Student: The target is a DUF2383 domain-containing protein from Gammaproteobacteria, with this sequence: MSNLDLSTILVCIQSVQKQIEYFEGLLESETVRDKAEIQELLLSYDQAAENLKEAYIAMRTPGSNYPEYESLIKKNL

The starting nanobody, numbered sequentially along its chain, is: QLQLVESGGGLVQAGGSMRLSCAASRNTDNGRMGWHRQAPGKQRELVAKILDGSTLYADSVKGRFTISRDNTKNTVYLQMNSLKVEDTAVYYCAAILGGENSGYWGQGTQVTVSS

Co-folded model of the target and the binder:
């Protein structure tokens, strides 16, 4: 267990997701240089998101006031 | 719609090698493609991910597994060398395409490593 509380992990999940979306937007741009660096960052942020997911699921207990992980992130199809 | 179909799994002895393939039903050139795995009783975990020329590996497979892609065939590969019993899992192909909010998953292929 880390000394981070669940509310902090939740905010980090949301922040990382927004940064991922930002990097995705940059990679679609025709004017952005250094796309390889952005690609590497995006892959690293993907891993950070997975680590935060694992931490959130591990710390959340049944009956918690905190939402299930799946409800924190959009599920579109 | 995107469909992902994994192949290449099966039974292999520890120390052996195996190559998994993931065929996509349409172009994935701007997508992040990867492999995840789920062992019995465990959560699904990242194995490897590729975006263009950049790759990321889980620490547990680094140096043993290699992800690659062939954009002319819309196919992603996972070459697994020096296999260990703990690599036994269902391996899933996954994709996140640019401009889309959600990812896609294949149905998985079983890899069993016997000692």
């Amino acid at each position: 267990m880390s000394n981070l509380d669940l509310s902090t992990i939740l905010v980090c999940i949301q922040s990382v997701q927004k940064q991922i979306e930002y990097f995705e937007g940059l990679l679609e741009s025709e004017t952005v240089r250094d796309k390889a660096e952005i690609q590497e960052l995006l892959l690293s942020y993907d891993q950070a998101a997975e680590n935060l997911k694992e931490a959130y699921i591990a710390m959340r207990t049944p009956g918690s006031n905190y939402p299930e992980y799946e409800s924190l992130i959009k599920k579109n199809l | 719609q995107l469909q992902l179909v994994e192949s290449g799994g099966g039974l292999v002895q520890a120390g052996g090698s195996m190559r998994l393939s993931c065929a996509a039903s349409r172009n994935t050139d701007n997508g992040r493609m990867g492999w995840h795995r789920q062992a019995p009783g465990k959560q699904r975990e990242l194995v490897a991910k590729i975006l263009d020329g950049s790759t990321l590996y889980a620490d547990s497979v680094k140096g043993r597994f290699t992800i690659s892609r062939d954009n002319t065939k819309n196919t992603v590969y996972l070459q697994m060398n020096s296999l260990k019993v703990e690599d036994t899992a269902v391996y899933y192909c996954a994709a996140i395409l640019g401009g889309e909010n959600s990812g896609y998953w294949g149905q998985g292929t079983q890899v069993t490593v016997s000692s």

Tutor: Every structure and binding effect here is inferred by computation, not observed in an experiment.

Student: What does the first trial, D52S in the binder's CDR2, do?

Tutor: Computed binding goes down. The swap trades a negatively charged aspartate for a small, neutral serine. Neither version can be placed reliably on the target, so there are no contacts to explain the drop. The starting sequence remains the working design, the one each new swap is made on and compared with.

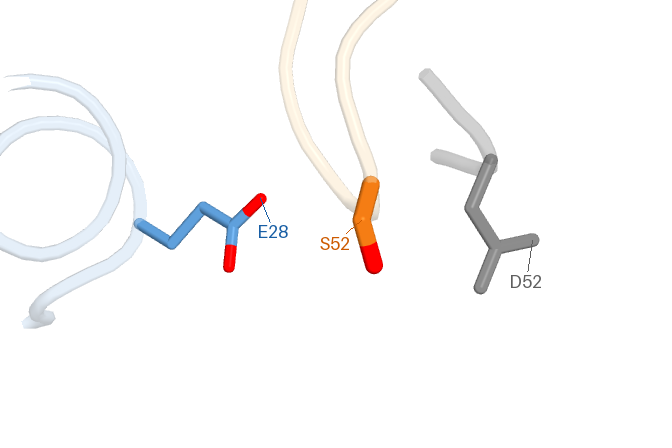
D52S near target E28, with the old binder laid onto the new pose, the old side chain gray, the new one orange and target residues blue. Dashes in these pictures mark polar contacts in a single prediction; the text goes by what most predictions agree on, which may be fewer bonds.

Student: What about S102L, in CDR3?

Tutor: It ranks lower. Leucine puts a larger, hydrophobic side chain where a polar one was, but the binder's position is uncertain before and after, leaving the cause open. S102 stays.

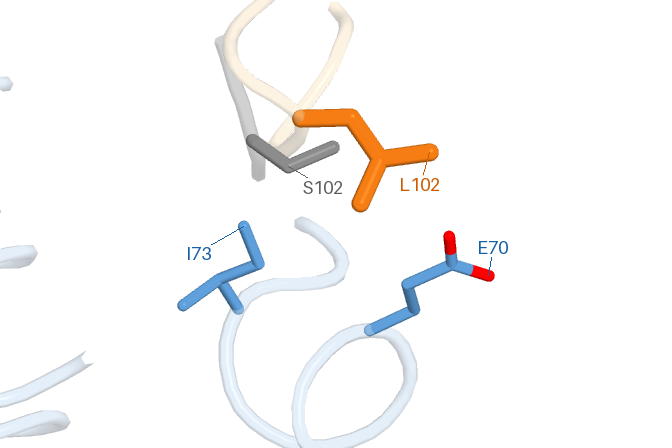
S102L with target E70 and I73, the old binder overlaid on the new pose.

Student: And L56A, in CDR2?

Tutor: That variant is less likely to bind, by the model, so L56 is kept. Alanine removes most of leucine's hydrophobic surface, though without a dependable pose for either version, no particular contact can be blamed.

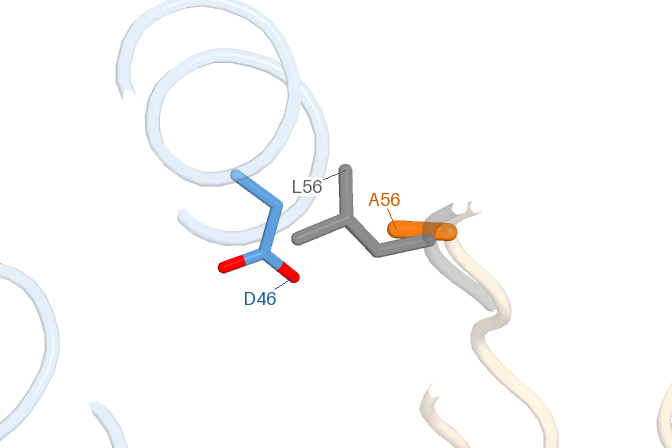
L56A with target D46, the old binder overlaid on the new pose.

Student: How does Y104W in CDR3 fare?

Tutor: Predicted affinity is about the same. The tyrosine version has no trustworthy placement, and the larger tryptophan ring finds no consistent contact with the target. The working design keeps Y104.

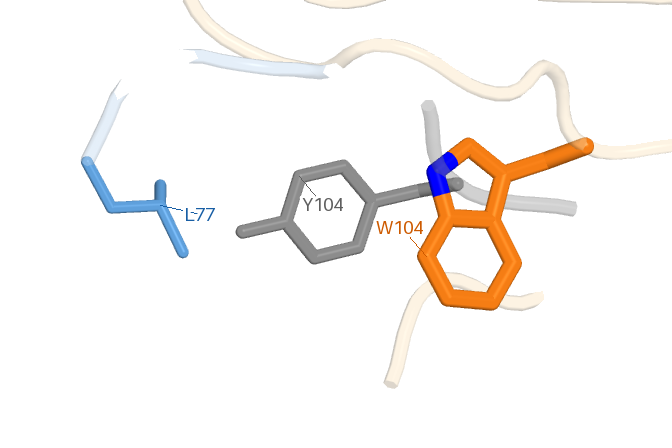
Y104W shown with target L77.

Student: What happens with D52Y?

Tutor: It ranks lower than the working design. Like serine, tyrosine removes the charge at this CDR2 position, this time adding a bulky ring. Aspartate itself may be useful, but both poses are too uncertain to show why. D52 stays.

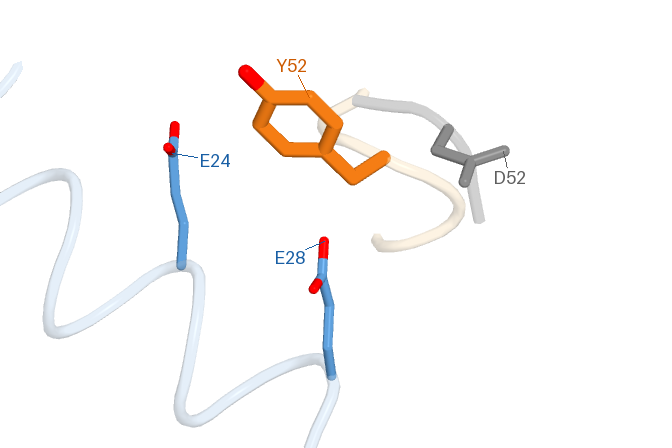
D52Y with target E24 and E28, the old binder overlaid on the new pose.

Student: What does G98R do in CDR3?

Tutor: Computed binding goes up. With glycine, the binder had no settled position. Now it has one, with R98 lying against target E28 and forming a salt bridge to it. A long, positive side chain plausibly provides an anchor on this acidic stretch of helix. G98R joins the working design.

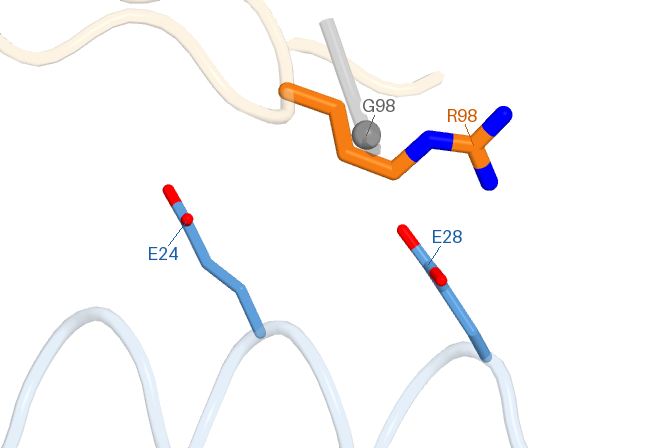
G98R shown with target E24 and E28.

Student: With that in place, what about S54A in CDR2?

Tutor: The ranking hardly moves. Serine touches target Q39 and hydrogen-bonds to it, while alanine gives up the bond and rests against target Q39 and E40. The added packing may offset the loss, or the bond may be worth little. S54 is retained.

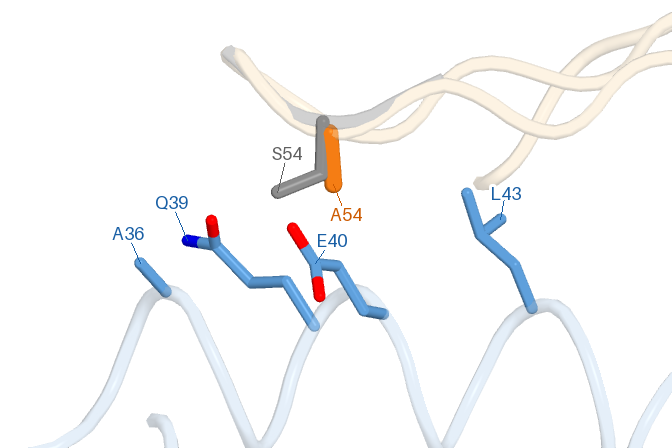
S54A among target A36, Q39, E40 and L43.

Student: And its neighbour, with T55L?

Tutor: Predicted affinity is far lower. Threonine only grazes target L43, yet with leucine the binder no longer has a reliable pose. So faint a contact doesn't explain the loss. Perhaps threonine's compact, polar side chain helps shape CDR2. The swap is dropped.

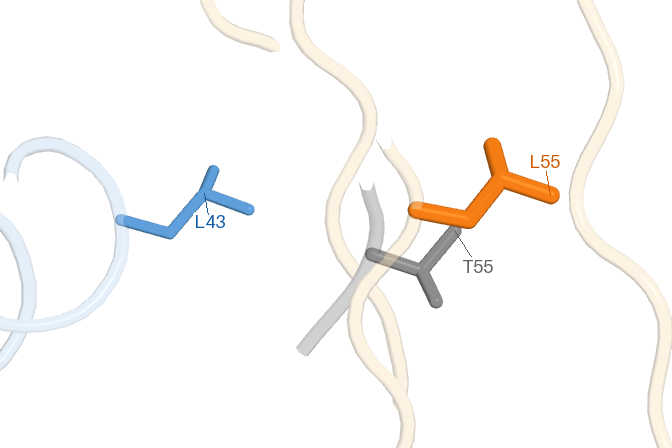
T55L shown with target L43.

Student: How does R32Y in CDR1 turn out?

Tutor: Computed binding falls sharply. R32 lies against target E24, L42 and L43 and forms salt bridges to both E24 and D46. Neutral tyrosine cannot make those bridges, and the variant has no convincing placement. Arginine stays, apparently suiting this spot because its stem meets the leucines while its charged tip pairs with the acids.

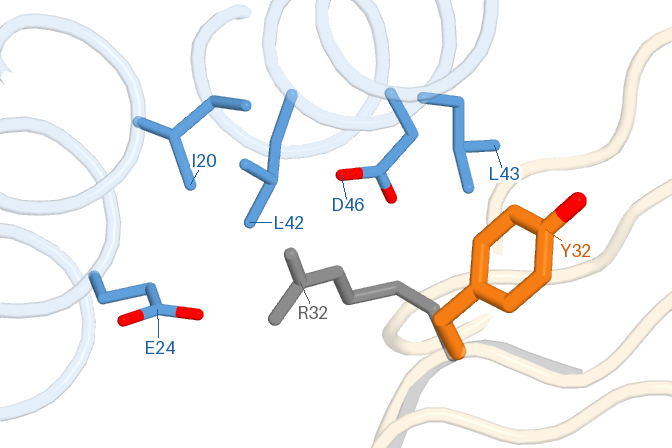
R32Y laid onto the earlier pose, with target I20, E24, L42, L43 and D46.

Student: What comes of I50F, in CDR2?

Tutor: It ranks far lower and is set aside. Isoleucine makes only glancing contact with target L43, but with phenylalanine the whole pose becomes uncertain. The ring might disturb the binder's own packing, although the target contacts can't establish that.

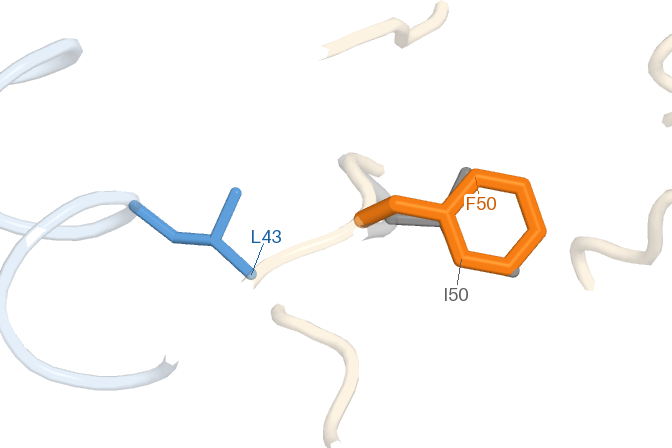
I50F laid onto the earlier pose, with target L43.

Student: What about T55Y?

Tutor: By the model, this variant is much less likely to bind. Threonine's light touch on target L43 gives way to an unresolved pose, as it did with leucine. Both replacements are larger and lack threonine's branch next to the backbone, so size or local shape may matter. T55 remains.

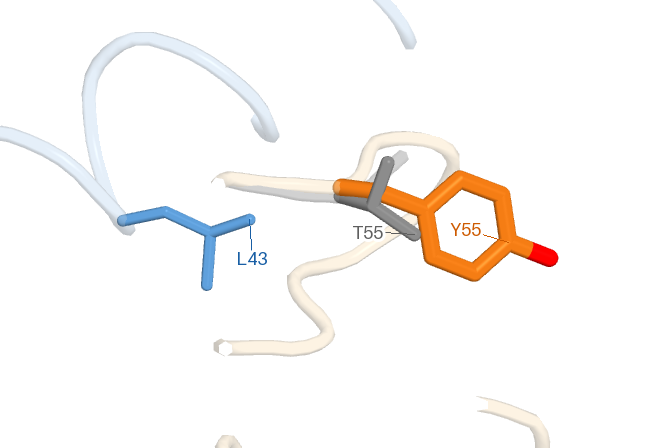
T55Y laid onto the earlier pose, with target L43.

Student: And L56Y, next along CDR2?

Tutor: Predicted affinity drops a long way. Binder L56 nestles against target L43, a hydrophobic pairing, whereas the tyrosine variant cannot be placed with confidence. Since alanine also ranked lower in the starting design, a medium-sized aliphatic side chain seems to fit, and leucine stays.

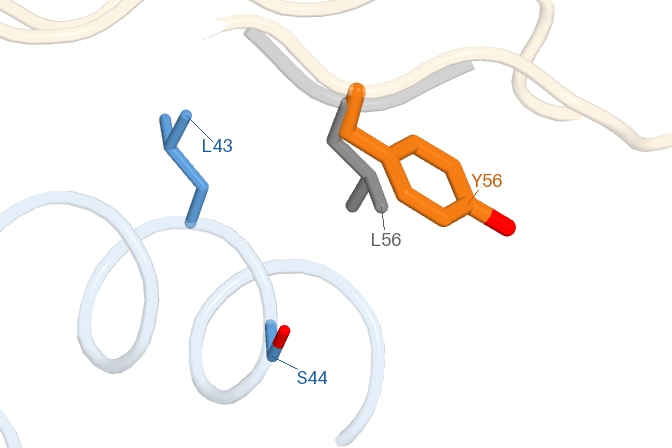
L56Y laid onto the earlier pose, with target L43 and S44.

Student: What does I50V do?

Tutor: Computed binding goes down steeply. Valine is just one carbon smaller, yet the binder loses its defined placement, which isoleucine's marginal contact with target L43 cannot account for. With both a larger and a smaller residue disfavored, I50 may be a close fit that supports CDR2. It is kept.

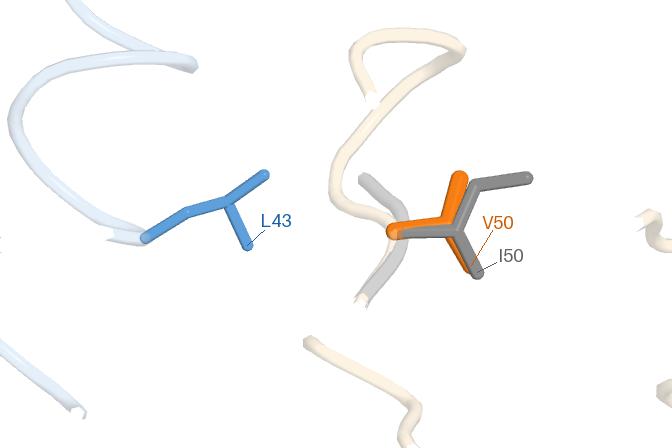
I50V laid onto the earlier pose, with target L43.

Student: How about I96R, in CDR3?

Tutor: This design is more likely to bind, by the model. Isoleucine held a hydrocarbon side chain against the charged target D46. Arginine forms a salt bridge with that aspartate and also hydrogen-bonds to target Q17. Giving these polar groups a complementary partner probably explains the gain. The working design now carries I96R along with G98R.

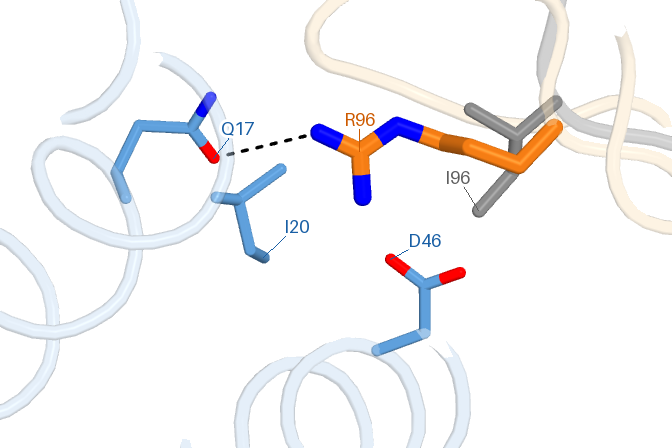
I96R shown with target Q17, I20 and D46.

Student: On that background, what does D52T do?

Tutor: It ranks far lower. D52 sits against target Q39 and hydrogen-bonds to it, while the threonine version has no dependable pose. Serine, tyrosine and threonine all offer a hydroxyl, and none has matched aspartate. That suggests the carboxylate matters, for the contact or for the loop's shape, and D52 stays.

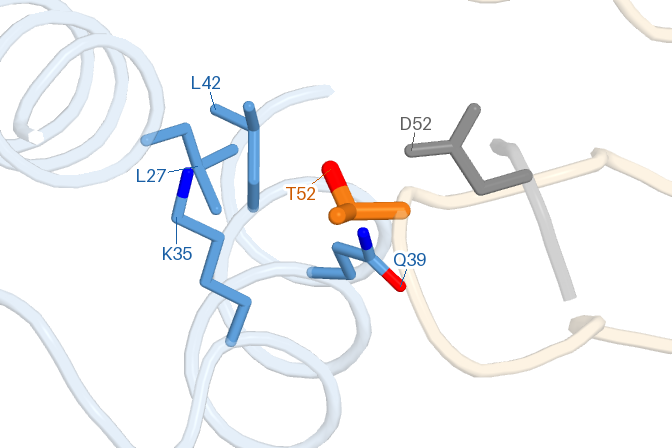
D52T laid onto the earlier pose, with target L27, K35, Q39 and L42.

Student: What is the result of S54R?

Tutor: Predicted affinity is lower, so serine remains. Arginine lies along target A36, Q39 and E40 and makes a salt bridge to E40, but loses serine's hydrogen bond to Q39. Alanine lost that bond too with no clear penalty, so the contacts alone don't explain this. The cost of accommodating a long, flexible side chain may outweigh the new bridge.

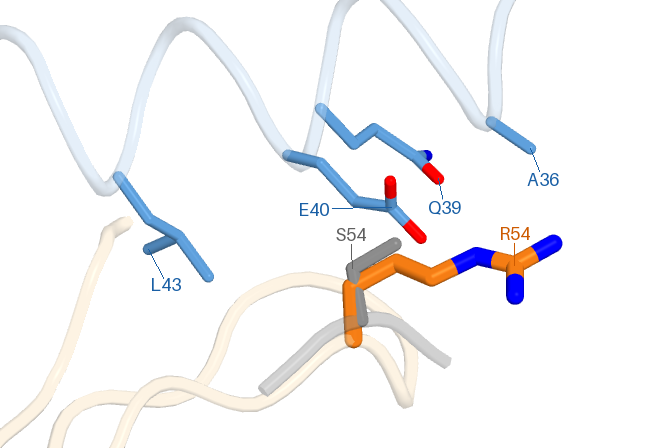
S54R among target A36, Q39, E40 and L43.

Student: And G31A, in CDR1?

Tutor: Computed binding rises. Neither glycine nor alanine keeps up a contact with the target, but the neighbouring binder residue R32 picks up packing against target E24, a contact it also had in an earlier working design. Alanine restricts the backbone more than glycine and may help position that arginine. G31A is carried forward.

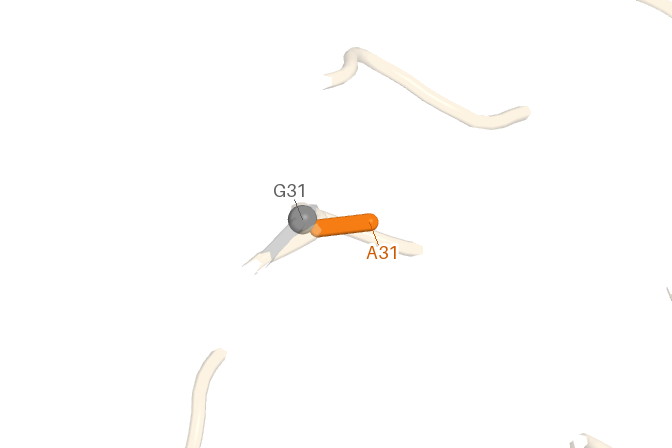
G31A in close-up, with no target residue near enough to be drawn.

Student: What happens with L51G, in CDR2?

Tutor: The variant ranks far below the working design. Leucine presses against target Q39 and L43, whereas glycine scarcely reaches L43. Hydrogen bonds disappear elsewhere too, from binder D52 and S54 to target Q39, and from binder H36 to target Q47. L51 stays, and its bulk seems to help seat the surrounding interface.

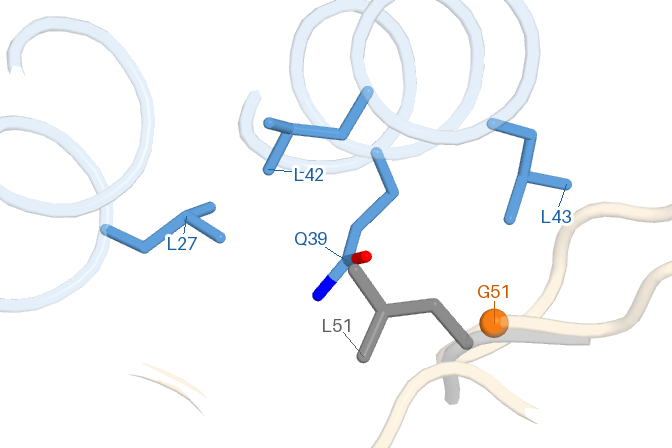
L51G shown with target L27, Q39, L42 and L43.

Student: How does N101E in CDR3 do?

Tutor: It is less likely to bind, by the model. Asparagine contacts target Q17 and I73 and hydrogen-bonds to the I73 backbone. Glutamate touches target I73 and K74, but lacks that bond and brings a negative charge close to target E21. Repulsion and the lost bond could both contribute. N101 is kept.

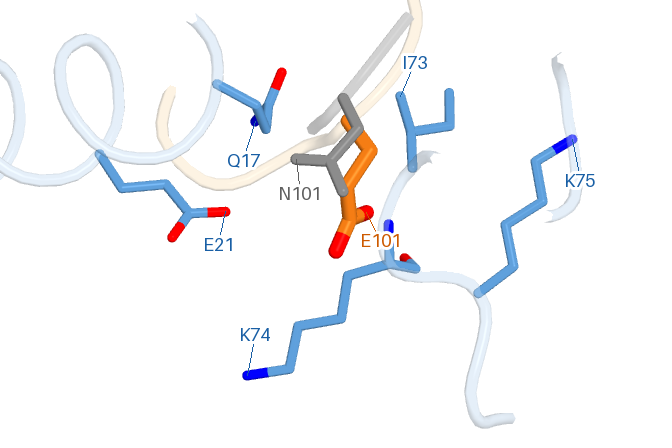
N101E among target Q17, E21, I73, K74 and K75.

Student: Which design comes out best overall?

Tutor: The one combining G31A, I96R and G98R. Its predicted affinity is far higher than that of the starting design, and its modelled interface is moderately confident. Its sequence is: QLQLVESGGGLVQAGGSMRLSCAASRNTDNARMGWHRQAPGKQRELVAKILDGSTLYADSVKGRFTISRDNTKNTVYLQMNSLKVEDTAVYYCAARLRGENSGYWGQGTQVTVSS

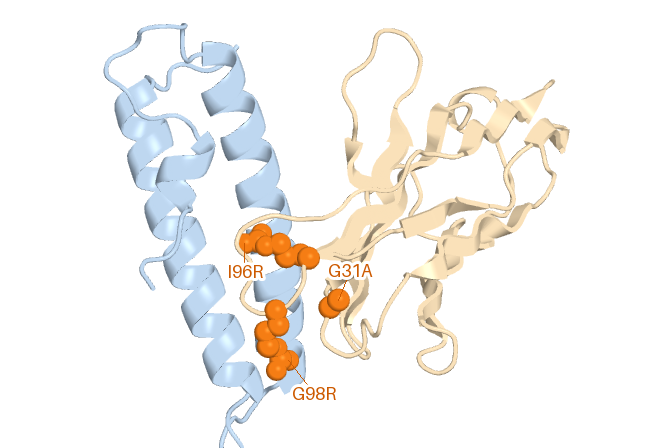
The whole final complex, with the target pale blue, the binder pale orange and the side chains changed by G31A, I96R and G98R as orange spheres.

Student: So what does this target want from a binder?

Tutor: The predictions favor arginines placed to meet the acids on its helices. Binder R32 pairs with target E24 and D46, binder R96 with target D46 and Q17, and binder R98 with target E28. Alanine at binder position 31 appears to help indirectly, perhaps by steadying R32.

They also favor leucines at binder positions 51 and 56 to cover target L43, with short polar side chains nearby. Binder D52 and S54 hydrogen-bond to target Q39, although alanine is tolerated at 54. In CDR3, the neutral amide of N101 suits the backbone of target I73.

Other modelled contacts go untested by any swap, so their importance is less certain. Binder H36, L46 and K49 gather around target Q47, binder R44 forms a salt bridge with target E54, and binder W105 rests on target E50. The backbone of binder G99 hydrogen-bonds to target E24 and K75.

Student: And what should a designer avoid?

Tutor: The predictions disfavor removing the binder's charge at 32 or 52, stripping away L51, and resizing L56. They also disfavor the replacements tried at I50 and T55, even though those residues hardly meet the target. An acid at binder position 101, near target E21, lowers computed binding, but so does arginine at 54 despite its salt bridge. Positive charge is predicted to help on this acidic surface only where the position suits it.